# Side-chain requirements of a nanobody interface on Cu-Zn superoxide dismutase

A polar protein surface poses a difficult chemical problem, because its charged and hydrogen-bonding groups are already well served by water. A binder must replace the water it displaces with suitable partners while finding what nonpolar surface it can to bury. The target here was a fungal (Dikarya) Cu-Zn superoxide dismutase, at a site built mostly of loops and short helices, and the binder was a nanobody of 124 residues.

Target sequence: MVKAVTVLRGDAKVSGTVIFEQASEGAPTTITYDITGNDANAKRGFHIHTFGDNTNGCTSAGPHFNPFGKTHGAPSDEARHVGDLGNIETDAQGNAKGTITDSLVQLIGPNSVIGRTVVVHAGTDDLGKGDNEESLKTGNAGPRPACGVIGISS

Starting nanobody: QVQLVESGGSLVQPGGSLRLSCAASGRTFRIGAMGWFRQAPGKEREFVAAINRWYDSTNYADSAKGRFTLSRDNTKNTVYLQMNSLKPDDTAVYYCAALEDGDGIRSEENYDYWGQGTQVTVSS

The two are predicted to dock like this:
Amino acid sequence: MVKAVTVLRGDAKVSGTVIFEQASEGAPTTITYDITGNDANAKRGFHIHTFGDNTNGCTSAGPHFNPFGKTHGAPSDEARHVGDLGNIETDAQGNAKGTITDSLVQLIGPNSVIGRTVVVHAGTDDLGKGDNEESLKTGNAGPRPACGVIGISS
Amino acid sequence: QVQLVESGGSLVQPGGSLRLSCAASGRTFRIGAMGWFRQAPGKEREFVAAINRWYDSTNYADSAKGRFTLSRDNTKNTVYLQMNSLKPDDTAVYYCAALEDGDGIRSEENYDYWGQGTQVTVSS
Repeated sequence: MVKAVTVLRGDAKVSGTVIFEQASEGAPTTITYDITGNDANAKRGFHIHTFGDNTNGCTSAGPHFNPFGKTHGAPSDEARHVGDLGNIETDAQGNAKGTITDSLVQLIGPNSVIGRTVVVHAGTDDLGKGDNEESLKTGNAGPRPACGVIGISS
Repeated sequence: QVQLVESGGSLVQPGGSLRLSCAASGRTFRIGAMGWFRQAPGKEREFVAAINRWYDSTNYADSAKGRFTLSRDNTKNTVYLQMNSLKPDDTAVYYCAALEDGDGIRSEENYDYWGQGTQVTVSS
């Protein structure tokens, strides 16, 4: 069992925590999020980005984590970035709380996401189905109001 | 702050070529993407092309594909738009824009910094 955690912060009012749990190498990772301060009744891109680097806010985290050289997609797509976790959905109060189980995100092994960055975007991820080339790279999810580096947890 | 200065706008004949440049100055480490938009008389400003420093690849509007090439010189913090096979429909003010990296490079509303514009006129 490996556990990791991130605290999402930024220059916007969006904040929260994301907890990762993986039983053993190759097992699915359970991702539990509790995020506040978003717009009400919205969908927001939710991705793991390559670098655990906050030296220029969330910008320095770089592109989606994509060790296998795929295009951007939905979590259920065969072609997707490892970091492609789709959208979180906010309630009437602007809160998003939920759990994702994902087989590509790993805490153990050479493509571990520990030390990388979770980003919650200001826009909706089009899941690779948009009408422009950017859709296959970023999902047109927009700016990065909050992010956090993923650290080992007890 | 980031400041953007365009140059290279001119009058050219149909079928001609023109190279626009945009030099960035100030806190250029904040720039994650740079690109070009254009606004023809009486029309809304539209996306032309942009380059994201993370992917080192360009995005082009359909009207620009195959005719325009966007490139950059990181040592000078400058992007260039090479425009070939120019048509009268390419007549517009061309604006350089820069985005602190947020991944929405085709939407003008996401861009943080704008140049003053340079006029391109394609006419016989």

Every binding verdict rests on predicted structures, so contacts and outcomes alike were computed rather than measured. Residues are numbered sequentially along each chain, not by an antibody convention. A script chose the replacements, and each mutant was made from and compared with the incumbent, the best design up to that point. The first incumbent was the starting nanobody, which could not be placed on the target with any certainty.

## The CDR2 and CDR3 loops

N59H, in the binder's CDR2, was evaluated for its predicted effect on binding, and the call was unfavorable. Histidine offers a broader, flatter side chain than asparagine, but neither form had a dependable position on the target, so no contact could explain the difference.

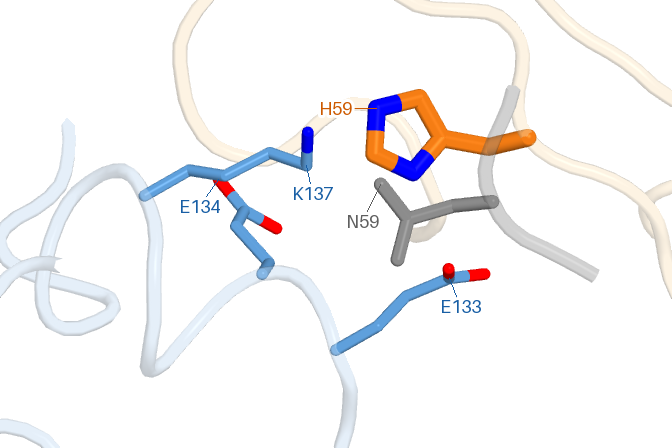
N59H near target E133, E134 and K137, with the old side chain gray, the new one orange and target residues blue, as in all close-ups. Here and below, any dashes link polar atoms that lie close in one sampled model; some don't hold up in repeat predictions, and the text doesn't count them.

For Y55I, also in CDR2, weaker binding was computed. The replacement traded an aromatic ring and its hydroxyl for a branched hydrocarbon. With the complex uncertain before and after, it was unclear which feature mattered.

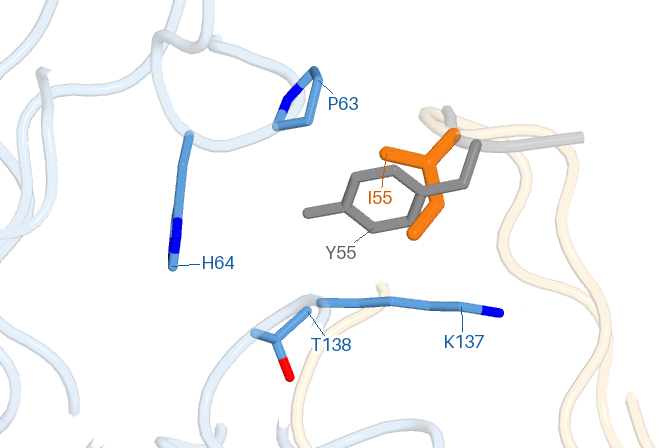
Y55I with target P63, H64, K137 and T138.

The D103H form of the binder, altered in CDR3, was predicted to grip the target less tightly. A negative carboxylate gave way to a larger, mostly neutral ring, although no reliable contacts were available to connect that change to the result.

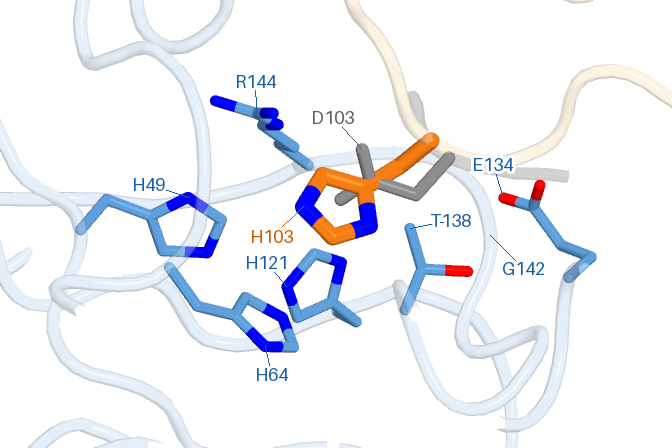
D103H among target residues including H121, T138, G142 and R144.

D101E, in the same loop, received an unfavorable prediction. It kept the charge and added one methylene group, but like its parent it found no settled orientation.

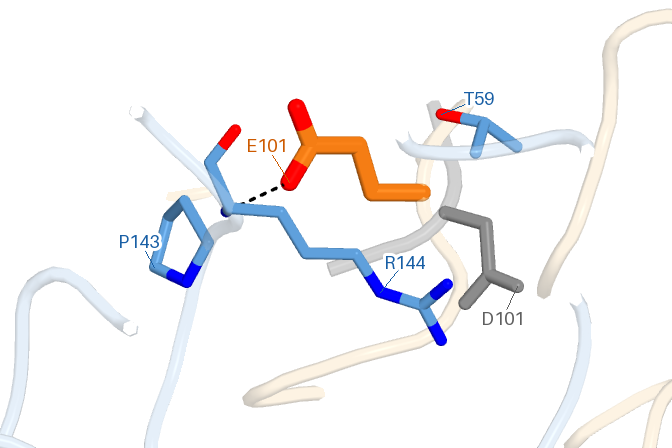
D101E beside target T59, P143 and R144.

Computed binding was weaker for S57K, which put a long, positive side chain in place of a small CDR2 hydroxyl. The placement remained too doubtful to suggest a cause.

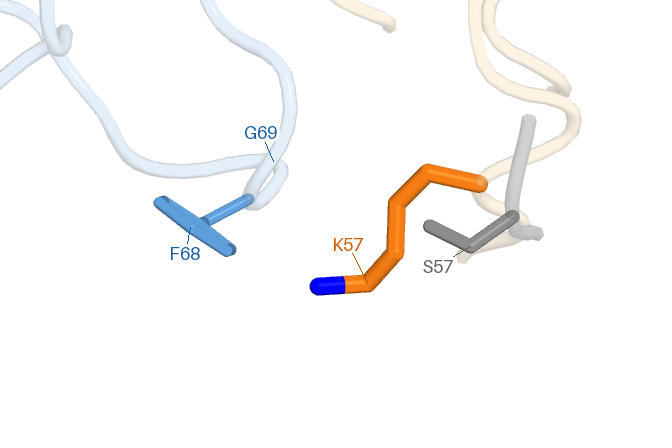
S57K near target F68 and G69, with the old binder laid onto the new pose.

The D101K mutant was expected to hold the target less tightly. Reversing this CDR3 charge did nothing to define the complex, and the starting nanobody remained the incumbent.

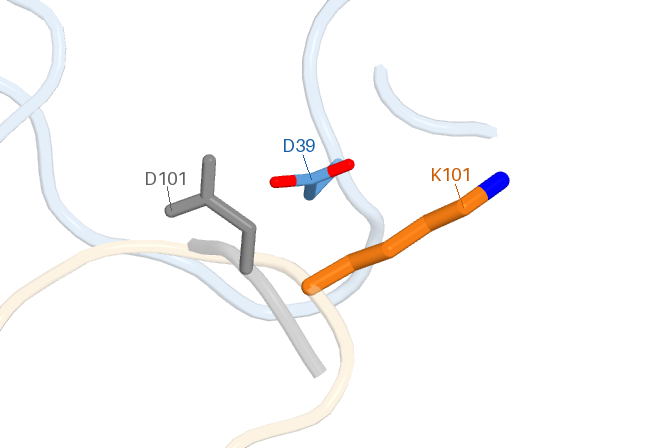
D101K near target D39, with the old binder laid onto the new pose.

## The base of CDR3 and the glutamate pair

The predicted effect of L99F, at the base of CDR3, was strongly favorable. The nanobody now took up a definite position on the target, yet F99 itself made no consistent contact there, so the contacts did not explain the gain. One possible inference is that the larger aromatic side chain supported CDR3 from within the binder and helped present the residues that followed. L99F was carried forward.

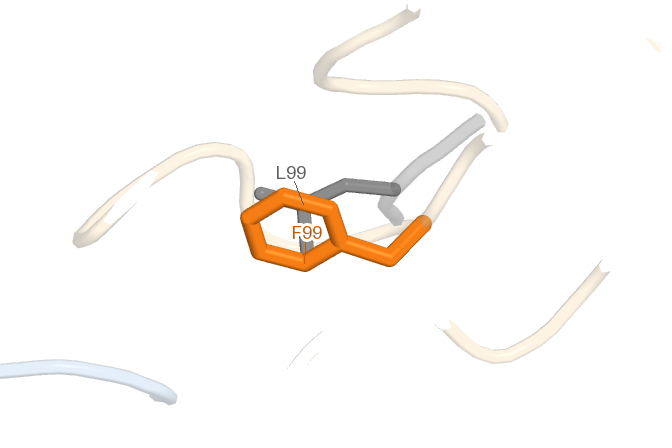
L99F, with no target residue close enough to be drawn.

For N59H, now made on the L99F background, tighter binding was computed. The asparagine had only grazed the target's helical glutamates E133 and E134, whereas the histidine lay against both. Its ring plausibly covered more of their side chains while remaining polar enough for acidic surroundings. Elsewhere, binder Y55 gained a hydrogen bond to the backbone of target H64, and binder S57 lost one to target K137.

The same replacement had been unfavorable in the starting nanobody, which suggests that it helped only once the rest of the interface was organized. L99F+N59H became the incumbent.

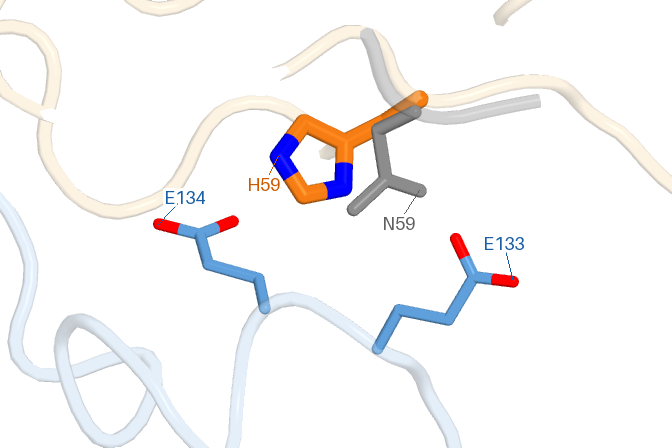
N59H against target E133 and E134.

## The loops facing E134, T138 and R144

The G104K form was predicted to grip the target far less tightly. In the incumbent, this CDR3 glycine hydrogen-bonded through its backbone to target E134, and with lysine the complex lost its defined arrangement. A positive charge near a glutamate might seem attractive, but the existing bond belonged to the main chain and may have depended on the close approach or unusual backbone angles that glycine permits.

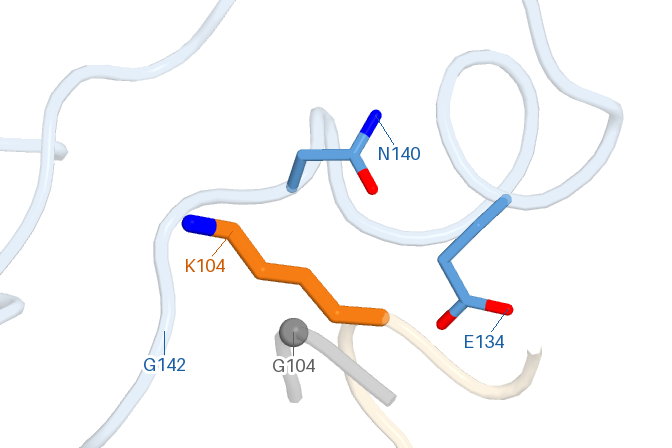
G104K with target E134, N140 and G142.

The call on Y55R, in CDR2, was a large predicted loss. The binder's tyrosine had rested against target P63, K137 and T138 and formed hydrogen bonds to the backbone of H64 and K137. The arginine mutant could not be reliably positioned. Arginine can donate hydrogen bonds, but it probably lacked the rigid aromatic face that suits a proline, and it would have brought positive charge close to K137.

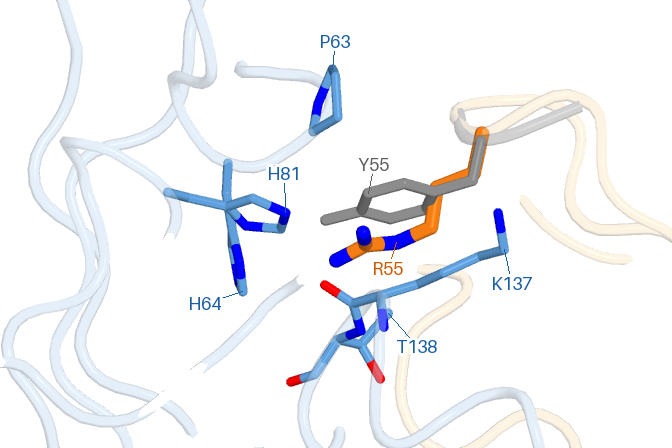
Y55R laid onto the earlier design's pose, near target P63, H64, K137 and T138.

Much weaker binding was computed for D103F. This CDR3 aspartate had formed a salt bridge with target R144 while nestling against H121, T138 and G142, and no dependable complex survived its replacement. Phenylalanine removed the charge and added bulk. Histidine had done likewise in the starting nanobody, so both results were compatible with a need for a small anion, though neither separated charge from size.

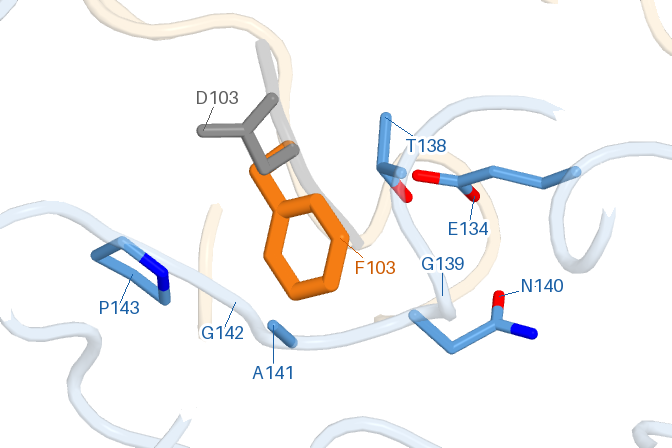
D103F laid onto the earlier design's pose, near target residues including E134, T138, G142 and P143.

The E100H mutant, again in CDR3, was expected to bind far less tightly. The glutamate had made only glancing contact with target T59, yet with histidine the binder's position became uncertain. So marginal a contact did not account for the loss, and a role in the loop's shape or charge balance could only be conjectured.

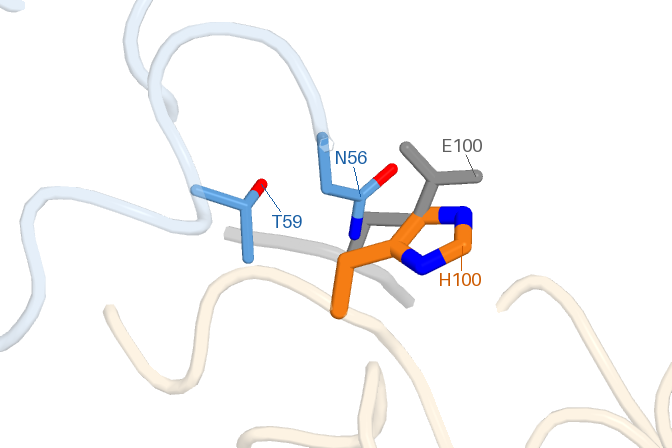
E100H near target N56 and T59.

D101E, made this time on L99F+N59H, drew a strongly unfavorable prediction. The binder's aspartate had hydrogen-bonded to target T59 and to the backbone of R144, and it sat against P143 and R144. Glutamate left no well-defined complex despite carrying the same charge. The likely requirement was therefore geometric, with the carboxylate held at just the reach of an aspartate. The earlier results for the longer glutamate and lysine agreed with that reading.

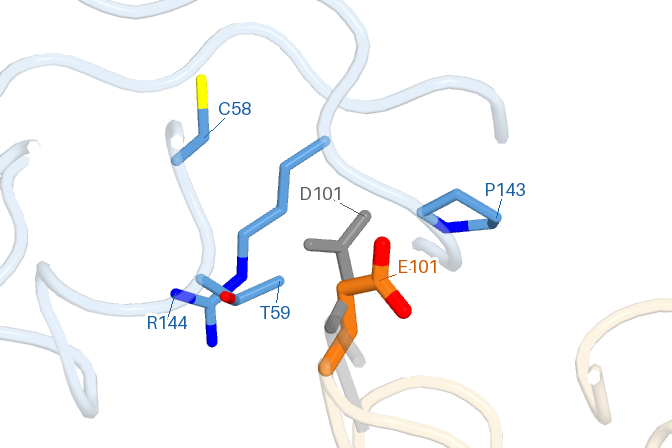
D101E with target C58, T59, P143 and R144.

Computed binding fell sharply with S57Q. This CDR2 serine had only brushed target K137, and the glutamine mutant had no trustworthy placement. The contact explained little, but since lysine had also been unfavorable here, the position may have had little room for a long side chain.

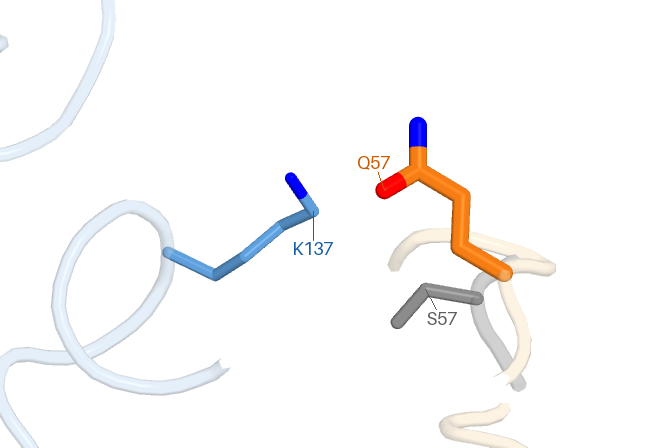
S57Q beside target K137.

The G104Q form was predicted to have a far weaker grip. As with lysine, the arrangement in which the binder's backbone bonded to target E134 was no longer reliably recovered. Because glutamine is neutral, charge could not be the shared cause, and the simpler inference was that both side chains crowded or reshaped this stretch of CDR3.

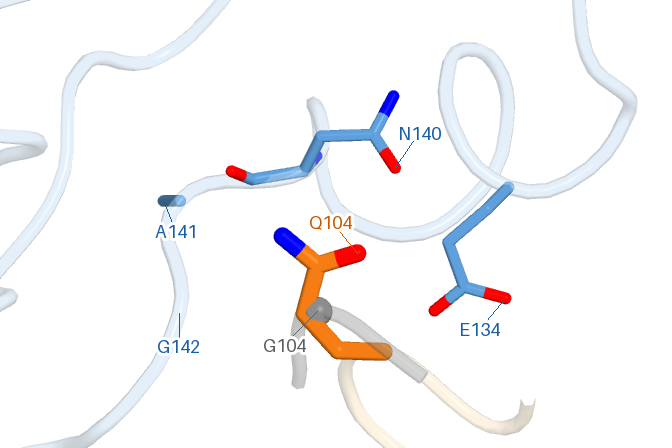
G104Q with target E134, N140, A141 and G142.

## The meeting of CDR2 and CDR3 over the site

N52L, in CDR2, was assessed as favorable for predicted binding. The asparagine had lain just within reach of target T138, while the leucine settled against E134. Binder W54 also gained contact with target F51. A glutamate has a hydrocarbon stem beneath its charged tip, and leucine may have covered that stem without burying an unpaired amide. The new aromatic contact suggested a small adjustment of the loop as well. N52L joined L99F and N59H in the incumbent.

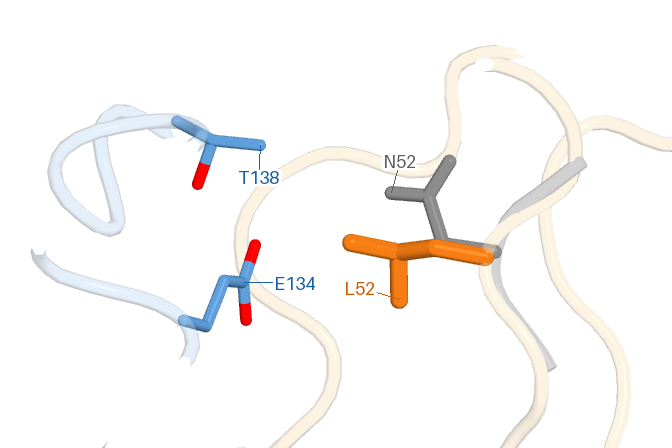
N52L with target E134 and T138.

For G102F, the computation gave much weaker binding. The glycine had made only faint contact with target E134, and the phenylalanine mutant lacked a settled position. Lying between binder D101 and D103, both of which engaged target R144, the glycine probably allowed a compact turn that a large ring would obstruct.

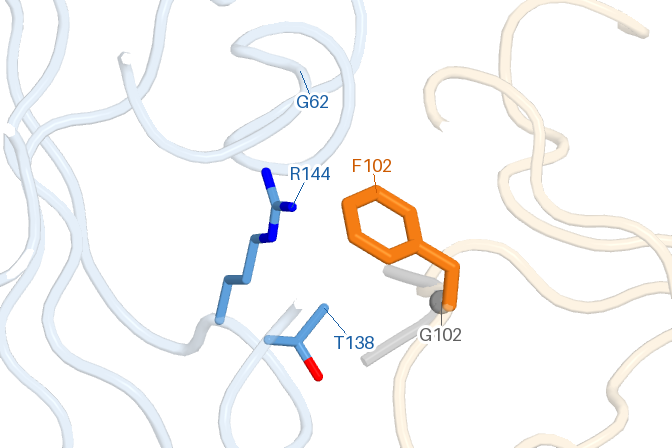
G102F near target G62, T138 and R144.

The Y55N mutant was predicted to hold the target far less tightly. The incumbent's CDR2 tyrosine still covered target P63, K137 and T138 and bonded to the backbone of H64, whereas asparagine left the complex undefined. Isoleucine, arginine and asparagine had thus all fared worse, suggesting that hydrophobicity, length or polarity alone could not stand in for a ring with a polar tip.

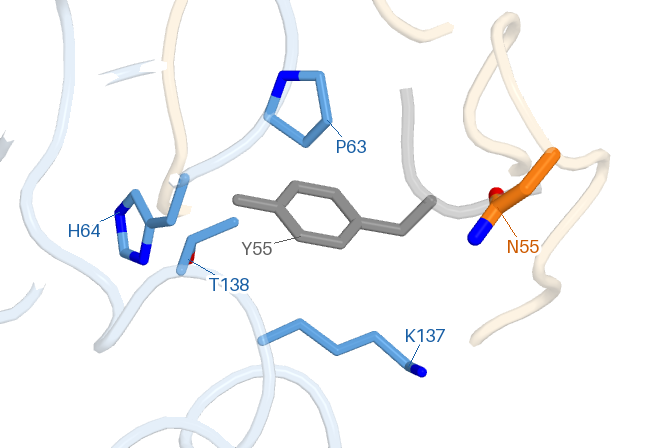
Y55N laid onto the earlier design's pose, near target P63, H64, K137 and T138.

## The assembled interface

The best design overall was N52L+N59H+L99F, which had a confidently modelled interface and was predicted to bind far better than the starting nanobody.

Final nanobody: QVQLVESGGSLVQPGGSLRLSCAASGRTFRIGAMGWFRQAPGKEREFVAAILRWYDSTHYADSAKGRFTLSRDNTKNTVYLQMNSLKPDDTAVYYCAAFEDGDGIRSEENYDYWGQGTQVTVSS

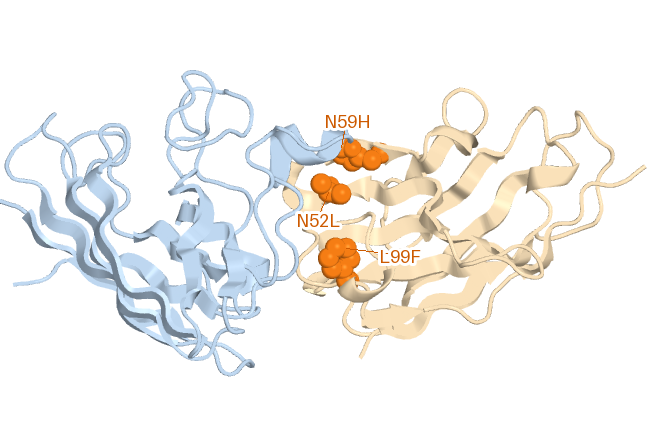
The final complex, with the target pale blue, the binder pale orange and the side chains that differ from the start as orange spheres.

Several modelled contacts came from binder residues that were never varied, so their preferences remained unknown. R30 in CDR1 hydrogen-bonded to target N56. W54 lay across target F51, S60, G62 and P63 and bonded to the backbone of T59. In CDR3, I105 made a backbone hydrogen bond to target E134, R106 met target N132, and N110 met target P143.

For this target, the predictions favored a compact, acidic CDR3, with aspartate at binder position 101 for target T59 and the R144 backbone, and aspartate at 103 for the R144 salt bridge. They favored glycine at 102 and 104, the latter offering its backbone to target E134, along with glutamate at 100 and phenylalanine at 99, both apparently acting indirectly. In CDR2 they favored tyrosine at 55 over target P63, K137 and T138, and a small serine at 57. With F99 in place, they also favored histidine at 59 and leucine at 52 against the target's glutamates. The changes they advised against were lengthening or removing the aspartates, adding side chains to the glycines, enlarging the serine and giving up the tyrosine ring.